# Substitutions in a nanobody modelled against an anti-sigma factor antagonist

Target, an anti-sigma factor antagonist from Amycolatopsis bartoniae (possibly a single domain of it): MRVNVEKHGEGTVLAVSGDIDMVTAPEFEKQVLAVVRERPGTLVVDLGGVDFLGSAGLTALVAAHQEAGDHTELKVVAASSATARPLQLTGLDQEIPVFATRDEALGG

Starting binder, a nanobody (VHH) of 116 residues: EVQLVESGGGQVETGGSLRLSCQASGSTISSYFVAWFRQRPGKEREFVATISRSGDYTTYGSSVKGRFTISRDNAKSTVYLQMNSLKPEDTAVYYCYAIDDDDESWGQGTQVTVSS

Modelled complex:
């Protein structure tokens, strides 16, 4: 699993590649929470390079959403069935805006 | 491999309450995100509620928020859906869904019918 943090104006993109499973999810959570705690206006978690999103990764997104509160708008990019389907089946897409592309998440 | 059995469905009048149970076997429920979905007549399956592995995070579909409460008892390997202030629009088959990193499973569903 690799993580890149990119600045895009007032927004921050956290781009992830590889698998988010029981082994890698602790580092994923640490990286996402570190960015949220810097209080960006918008944080986009781009899962475009993610091949597997397990329940430990979903738990990390829950933690990030709760930490973001009202100060950070948390958004997720998830276009493949490997990432979009888990978000839909756990209902996390009811609380966290999910987009098919980074451009859509950043407002076009 | 986890196996899920829903129970507690039935017929109830508008304004009534029911509590659904989702009991796990074959594995403990404690490692799973657990959600309830429902399929209303003529509709696609829709999200109702979810609870995190620890139970510290819950979320609800907009049509049930404030009326339904999801909870879990990991010692009994059971997740509950308390449904209050039931409406005819809540009539559906209710499904339990569980997922962890190695496994995912659907229950067979339990019918809830709310009469006017």
């Amino acid at each position: 699993m690799r993580v890149n943090v990119e600045k895009h104006g007032e927004g921050t993109v956290l781009a992830v590649s590889g698998d988010i499973d029981m082994v890698t999810a602790p580092e994923f959570e640490k990286q996402v929470l570190a960015v949220v705690r810097e209080r960006p206006g918008t944080l986009v978690v781009d899962l475009g390079g993610v091949d597997f999103l397990g329940s430990a990764g979903l738990t990390a997104l829950v933690a990030a959403h709760q930490e973001a509160g009202d100060h950070t708008e948390l958004k997720v990019v998830a276009a493949s069935s490997a990432t979009a389907r888990p978000l839909q089946l756990t209902g996390l897409d009811q609380e966290i805006p999910v987009f098919a592309t980074r451009d859509e998440a950043l407002g076009g | 491999e986890v196996q899920l059995v829903e129970s507690g469905g039935g017929q109830v009048e508008t304004g009534g309450s029911l509590r659904l149970s989702c009991q796990a076997s074959g594995s403990t429920i404690s490692s799973y995100f657990v959600a309830w979905f429902r399929q209303r007549p003529g509709k696609e399956r829709e999200f109702v509620a979810t609870i995190s592995r620890s139970g510290d995070y819950t979320t609800y579909g907009s049509s049930v928020k404030g009326r339904f409460t999801i909870s879990r008892d990991n010692a009994k390997s059971t997740v509950y859906l308390q449904m209050n202030s039931l409406k005819p629009e809540d009539t559906a088959v209710y499904y339990c869904y569980a997922i962890d990193d190695d496994d995912e499973s659907w229950g067979q569903g339990t019918q809830v019918t709310v009469s006017s």

The site was a largely helical surface of the target. In the starting design, binder F33 rested on target L58, T59, V62 and T90, while binder R53 and D101 hydrogen bonded to target S55. Binder Y57 met target V62, binder T59 met target E95, binder Y97 met target L89, and binder F47 lay against target T90, G91 and Q94. Residues are numbered sequentially along each chain, not by an antibody scheme.

Nothing was measured: all structures and effects on binding were computed. Each trial made one substitution in the incumbent, the best design up to that point, and was compared with it.

## Trial 1. Y57K

Y57K, in CDR2, lowered predicted affinity. The tyrosine had packed against target V62, whereas the lysine variant could not be placed on the target with confidence. A flexible, charged side chain was probably a poor replacement for a broad ring over this nonpolar residue. Y57 was retained.

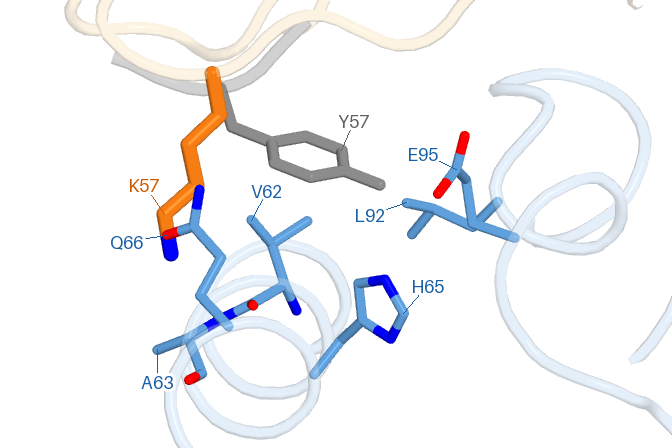
Y57K overlaid on the earlier pose near target V62, L92 and E95, with the old side chain gray, the new one orange and target residues blue. These views use one predicted model apiece and draw its polar contacts as dashes; some don't hold up in repeat predictions, and the text doesn't count them.

## Trial 2. T50R

The CDR2 variant T50R was predicted to bind more weakly and was set aside. The threonine had only grazed target T90, and arginine left the binding mode uncertain. So light a contact need not mean spare room, and the long, charged side chain may not have fitted.

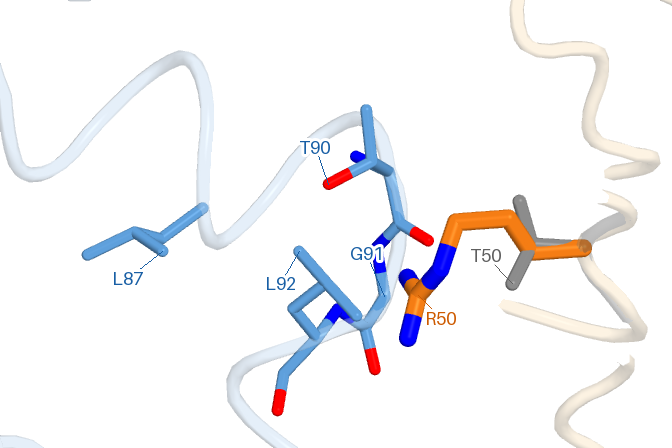
T50R overlaid on the earlier pose, with target T90, G91 and L92.

## Trial 3. D101A

D101A, in CDR3, gave a poorer predicted binder. The aspartate had hydrogen bonded to both the backbone and the side chain of target S55. Alanine has no side-chain acceptor, and the variant had no reliable pose, suggesting that these bonds helped to anchor the loop. The incumbent stood.

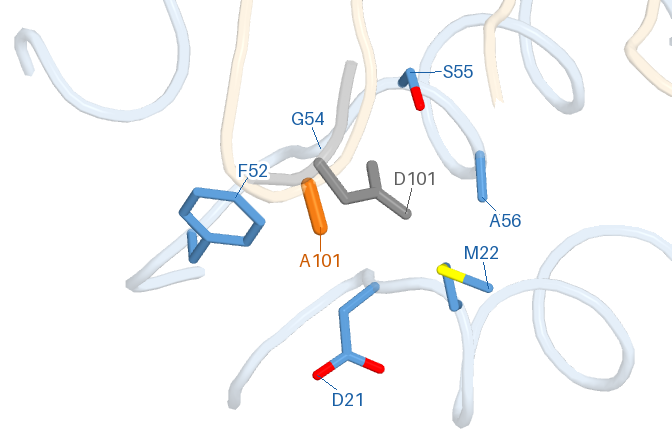
D101A with target M22, G54, S55 and A56.

## Trial 4. R53W

Predicted affinity was lower with R53W in CDR2, so arginine stayed. It had formed a hydrogen bond to target S55, while the tryptophan complex could not be modelled confidently. A rigid indole presumably could not reproduce the reach and hydrogen-bond donors of arginine at this polar spot.

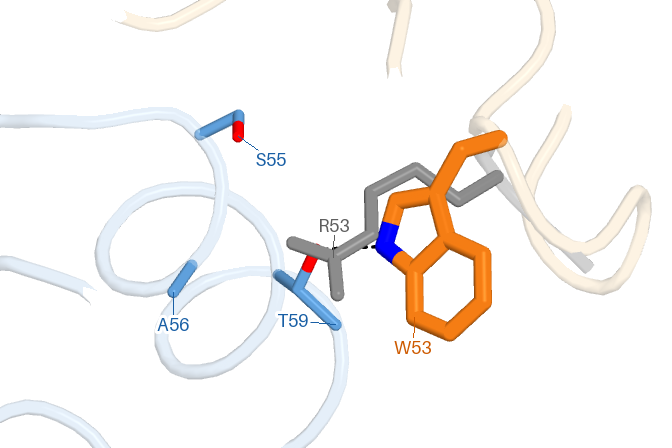
R53W with target S55, A56 and T59.

## Trial 5. Y57W

With Y57W in CDR2, the nanobody was predicted to bind more tightly. Where tyrosine had packed on target V62 alone, tryptophan also reached target L92 and E95. Elsewhere, binder F33 gained packing on target S55, and binder R53 gained a hydrogen bond to target T59. The larger ring appeared to bridge two helical segments and settle the neighbouring contacts. This variant became the incumbent.

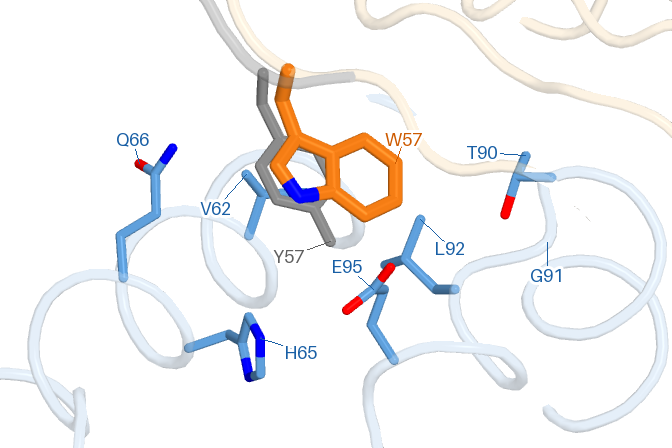
Y57W with target V62, H65, L92 and E95.

## Trial 6. T50Y

T50Y produced a much poorer predicted binder and was dropped. In the incumbent, this CDR2 threonine packed on target T90 and hydrogen bonded to its backbone. No dependable pose emerged with tyrosine. Although it also carries a hydroxyl, that group sits beyond a bulky ring, probably too far out to make the same bond.

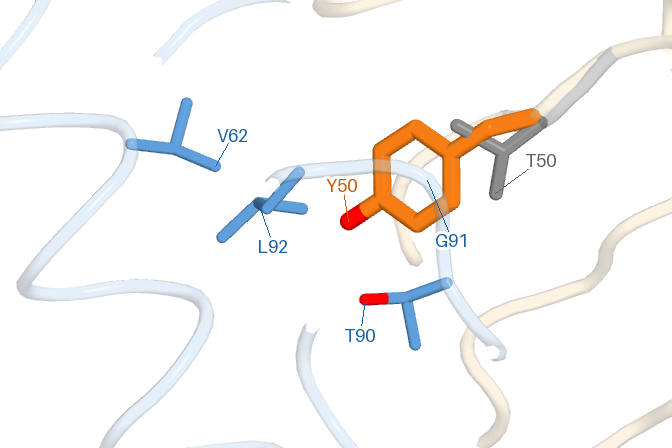
T50Y overlaid on the earlier pose, with target V62, T90 and L92.

## Trial 7. E104L

Predicted affinity fell sharply with E104L in CDR3. The glutamate had formed a salt bridge with target R85, which leucine cannot make, and the variant's placement was uncertain. The charge pair was therefore likely to be an important part of the interface. E104 was kept.

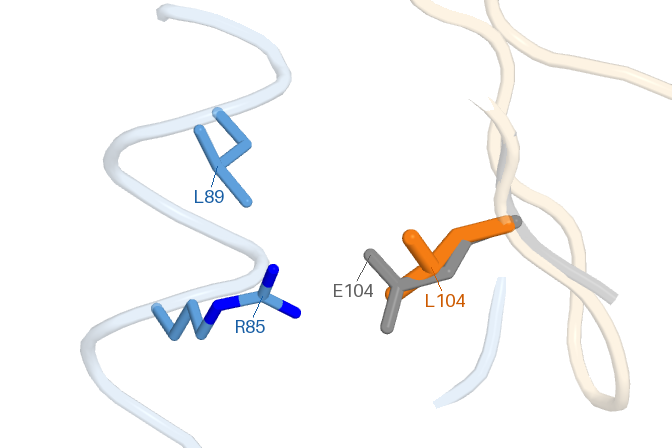
E104L overlaid on the earlier pose, with target R85 and L89.

## Trial 8. F33T

F33T, in CDR1, was predicted to bind more weakly and was not adopted. Phenylalanine had packed across target S55, L58, T59, V62 and T90; threonine offered only a hydrogen bond to S55.

The surrounding contacts shifted too. Binder F47 gained packing on target T90, and W57 exchanged its contact with target E95 for packing and a hydrogen bond at target T59. The hydrogen bonds from binder R53 to target T59 and from binder T59 to target E95 disappeared. The new contacts apparently could not make up for an emptied, largely nonpolar centre.

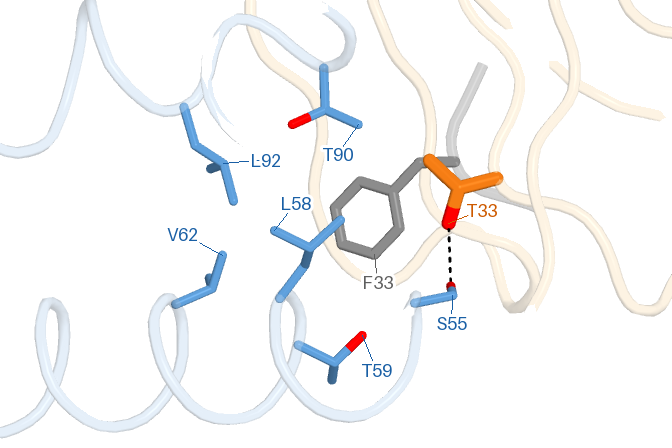
F33T with target S55, L58, T59, V62 and T90.

## Trial 9. T50N

Predicted affinity was far lower for T50N, leaving the incumbent unchanged. Threonine's packing and backbone hydrogen bond at target T90 gave way to an unreliable pose. Asparagine is fairly small and polar, yet it fared poorly, as arginine and tyrosine had. This CDR2 position seemed to need threonine's particular shape, with a hydroxyl and a methyl close to the main chain.

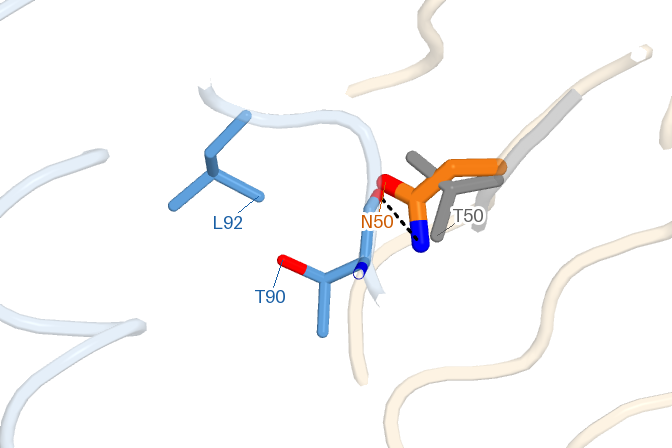
T50N with target T90 and L92.

## Trial 10. T59H

The binder's CDR2 substitution T59H was predicted to weaken binding greatly. The threonine had both packed on and hydrogen bonded to target E95, whereas the histidine variant had no well-defined pose. Histidine can donate a hydrogen bond, but its ring may have held the donor in an unsuitable place. It was discarded.

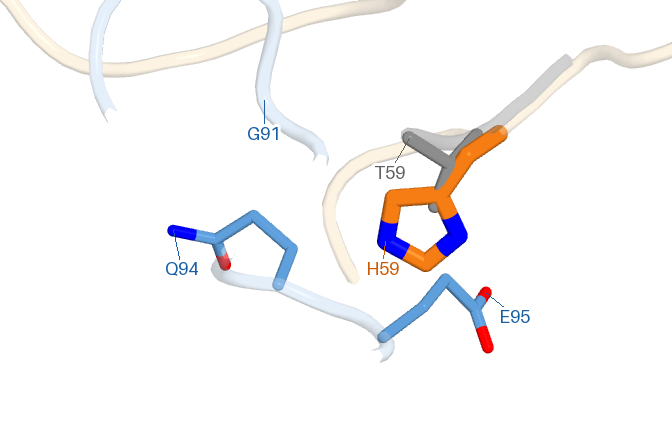
Binder T59H with target G91, Q94 and E95.

## Trial 11. T59F

T59F, at the same binder position, gave a poorer predicted binder, and threonine remained. Phenylalanine preserved the packing on target E95 but lost the hydrogen bond, while binder W57 gained a contact with target Q66. Together with histidine, this suggested that a small hydroxyl suited E95 better than a ring. The contacts did not show why phenylalanine was the better tolerated ring.

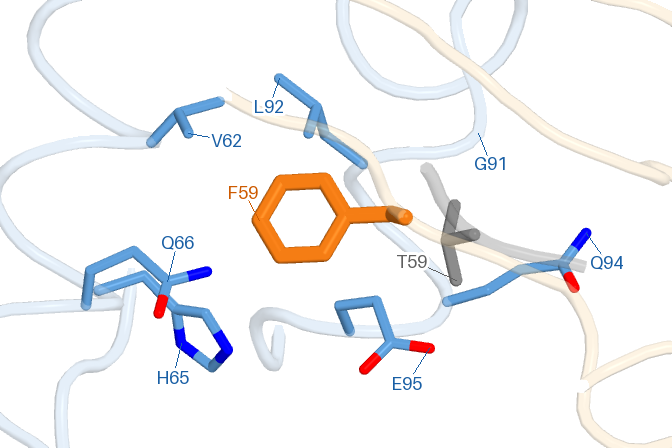
Binder T59F with target Q66, Q94 and E95.

## Trial 12. F33Q

With F33Q in CDR1, predicted affinity was much lower. The ring's spread of contacts from target S55 to V62 and T90 was replaced by an uncertain binding mode. Like threonine, glutamine lacks a broad nonpolar face, and it may also have placed an unsatisfied amide against target L58 and V62. F33 was retained.

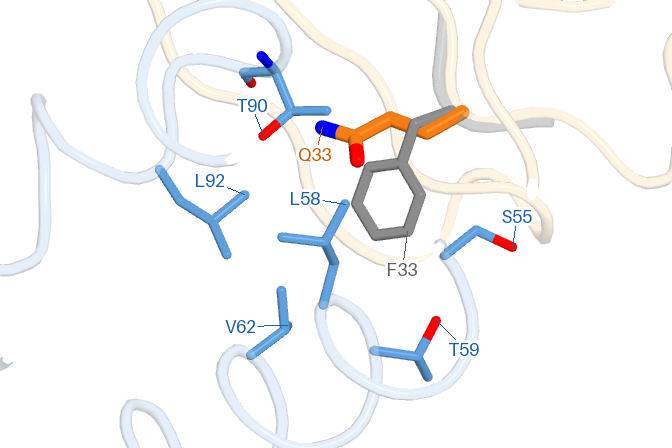
F33Q overlaid on the earlier pose, with target L58, T59, V62 and T90.

## Trial 13. D100S

D100S, in CDR3, was predicted to bind much more tightly. Aspartate had just brushed target S55, and serine made similarly faint contact with G54 and S55. Binder D101 even lost a hydrogen bond to the backbone of target M22, so the contacts did not explain the result. Removing one charge from a run of acidic residues may have eased repulsion within the loop. The variant became the incumbent, carrying W57 and S100.

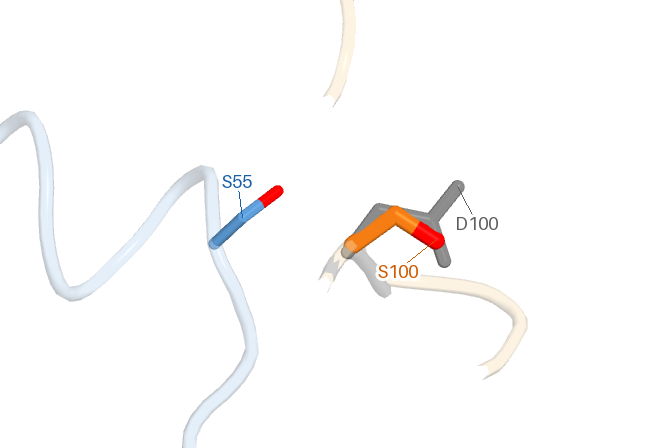
D100S with target S55.

## Trial 14. D102F

Predicted affinity was higher with D102F in CDR3. The aspartate had made no consistent contact with the target, whereas phenylalanine packed on target M22, a loop residue. Binder D101 also gained packing on target S55. Methionine's nonpolar side chain is a good partner for an aromatic ring, and the interface probably benefited from this extension. F102 joined W57 and S100 in the incumbent.

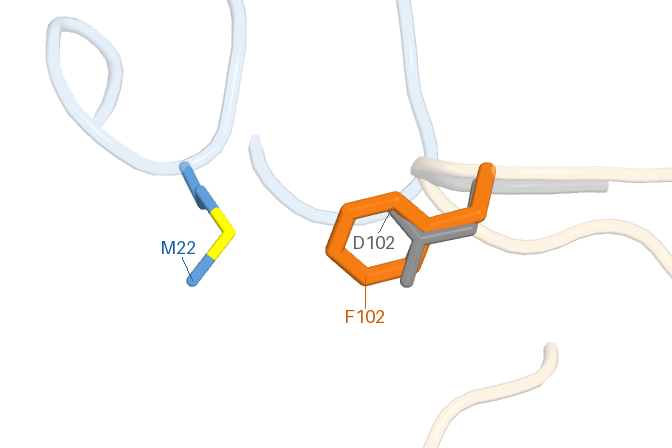
D102F with target M22.

## Trial 15. W57L

W57L, in CDR2, made a far poorer predicted binder and was rejected. Leucine kept the contact with target V62 but lost those that tryptophan had made with L92 and E95. Hydrophobicity alone thus seemed insufficient. The results for lysine, tyrosine and leucine were all consistent with a need for a wide, flat side chain spanning this patch.

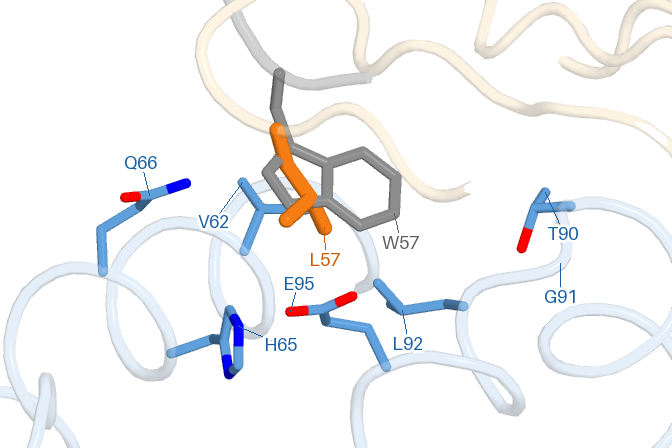
W57L with target V62, L92 and E95.

## Trial 16. D101R

The CDR3 variant D101R was predicted to bind far more weakly. In the incumbent, D101 packed on target M22, G54, S55 and A56, and hydrogen bonded to the S55 side chain and the backbones of S55 and A56. Its own backbone also bonded to S55. Arginine yielded no trustworthy pose. Exposed backbone NH groups at the start of a helix suit a short, negatively charged acceptor, which could explain why neither alanine nor arginine served. D101 was kept.

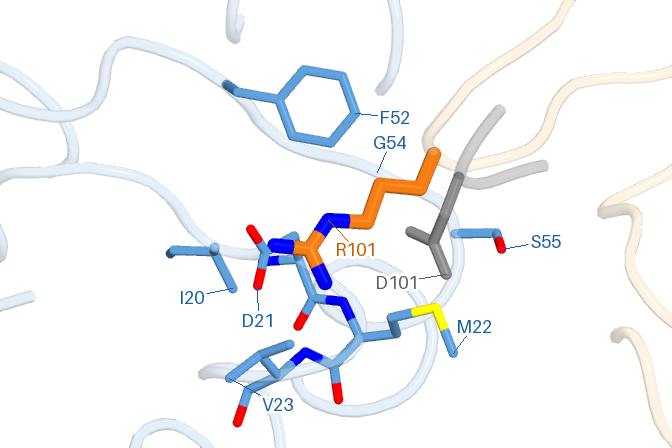
D101R overlaid on the earlier pose, with target D21, M22, G54 and S55.

## Trial 17. I99V

I99V, in CDR3, left predicted affinity essentially unchanged. Isoleucine had lightly touched target S55, L58, P86 and T90, and valine still grazed S55 and T90. A hydrogen bond from the backbone of binder S31 to target S55 was lost. The extra carbon of isoleucine appeared to contribute little, and the incumbent stayed in place.

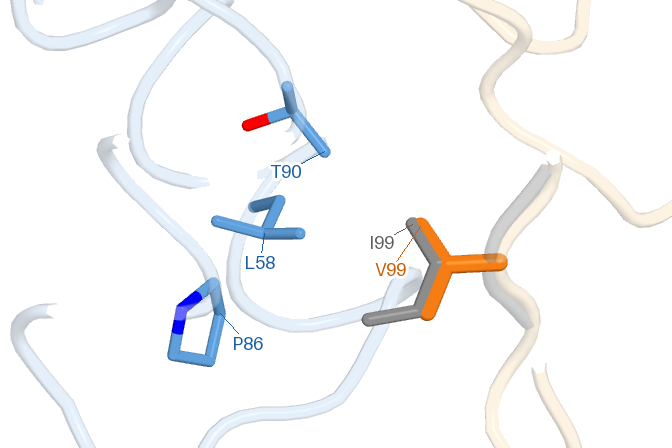
I99V with target L58, P86 and T90.

## Final design

The best design overall combined Y57W, D100S and D102F. It was a far better predicted binder than the starting nanobody, and its interface was modelled with confidence.

Final sequence: EVQLVESGGGQVETGGSLRLSCQASGSTISSYFVAWFRQRPGKEREFVATISRSGDWTTYGSSVKGRFTISRDNAKSTVYLQMNSLKPEDTAVYYCYAISDFDESWGQGTQVTVSS

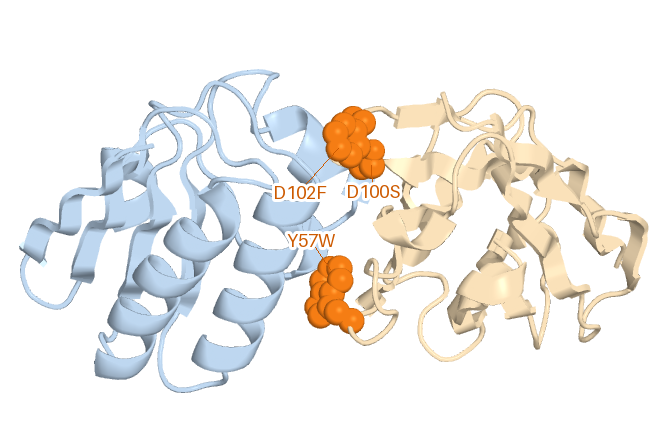
The final complex, with the target pale blue, the binder pale orange and the side chains that differ from the start as orange spheres.

## What the target wants from a binder

The predictions favored aromatic side chains on the target's nonpolar patches: binder F33 over L58, V62, T90 and L92, binder W57 across V62, L92 and E95, and binder F102 on M22. Binder F37, Y97 and W106 also packed on target L89, and binder F47 on target G91 and Q94, although none of these was varied.

Around this packing, the predictions favored precisely placed polar groups. Binder D101 supplied a short acidic side chain to target S55 and A56, and binder R53 a long donor to target S55 and T59. Binder E104 paired with target R85. Threonines at binder positions 50 and 59 bonded to the target T90 backbone and to target E95, respectively.

The changes to avoid, by these predictions, were smaller or nonaromatic residues at binder positions 33 and 57, larger residues in place of either threonine, and loss of the charged side chains at 53, 101 and 104. Binder position 99 tolerated isoleucine or valine. Acidic residues were favored where they had a defined partner, while the aspartates at binder positions 100 and 102, which had little or no target contact, were better replaced by serine and phenylalanine.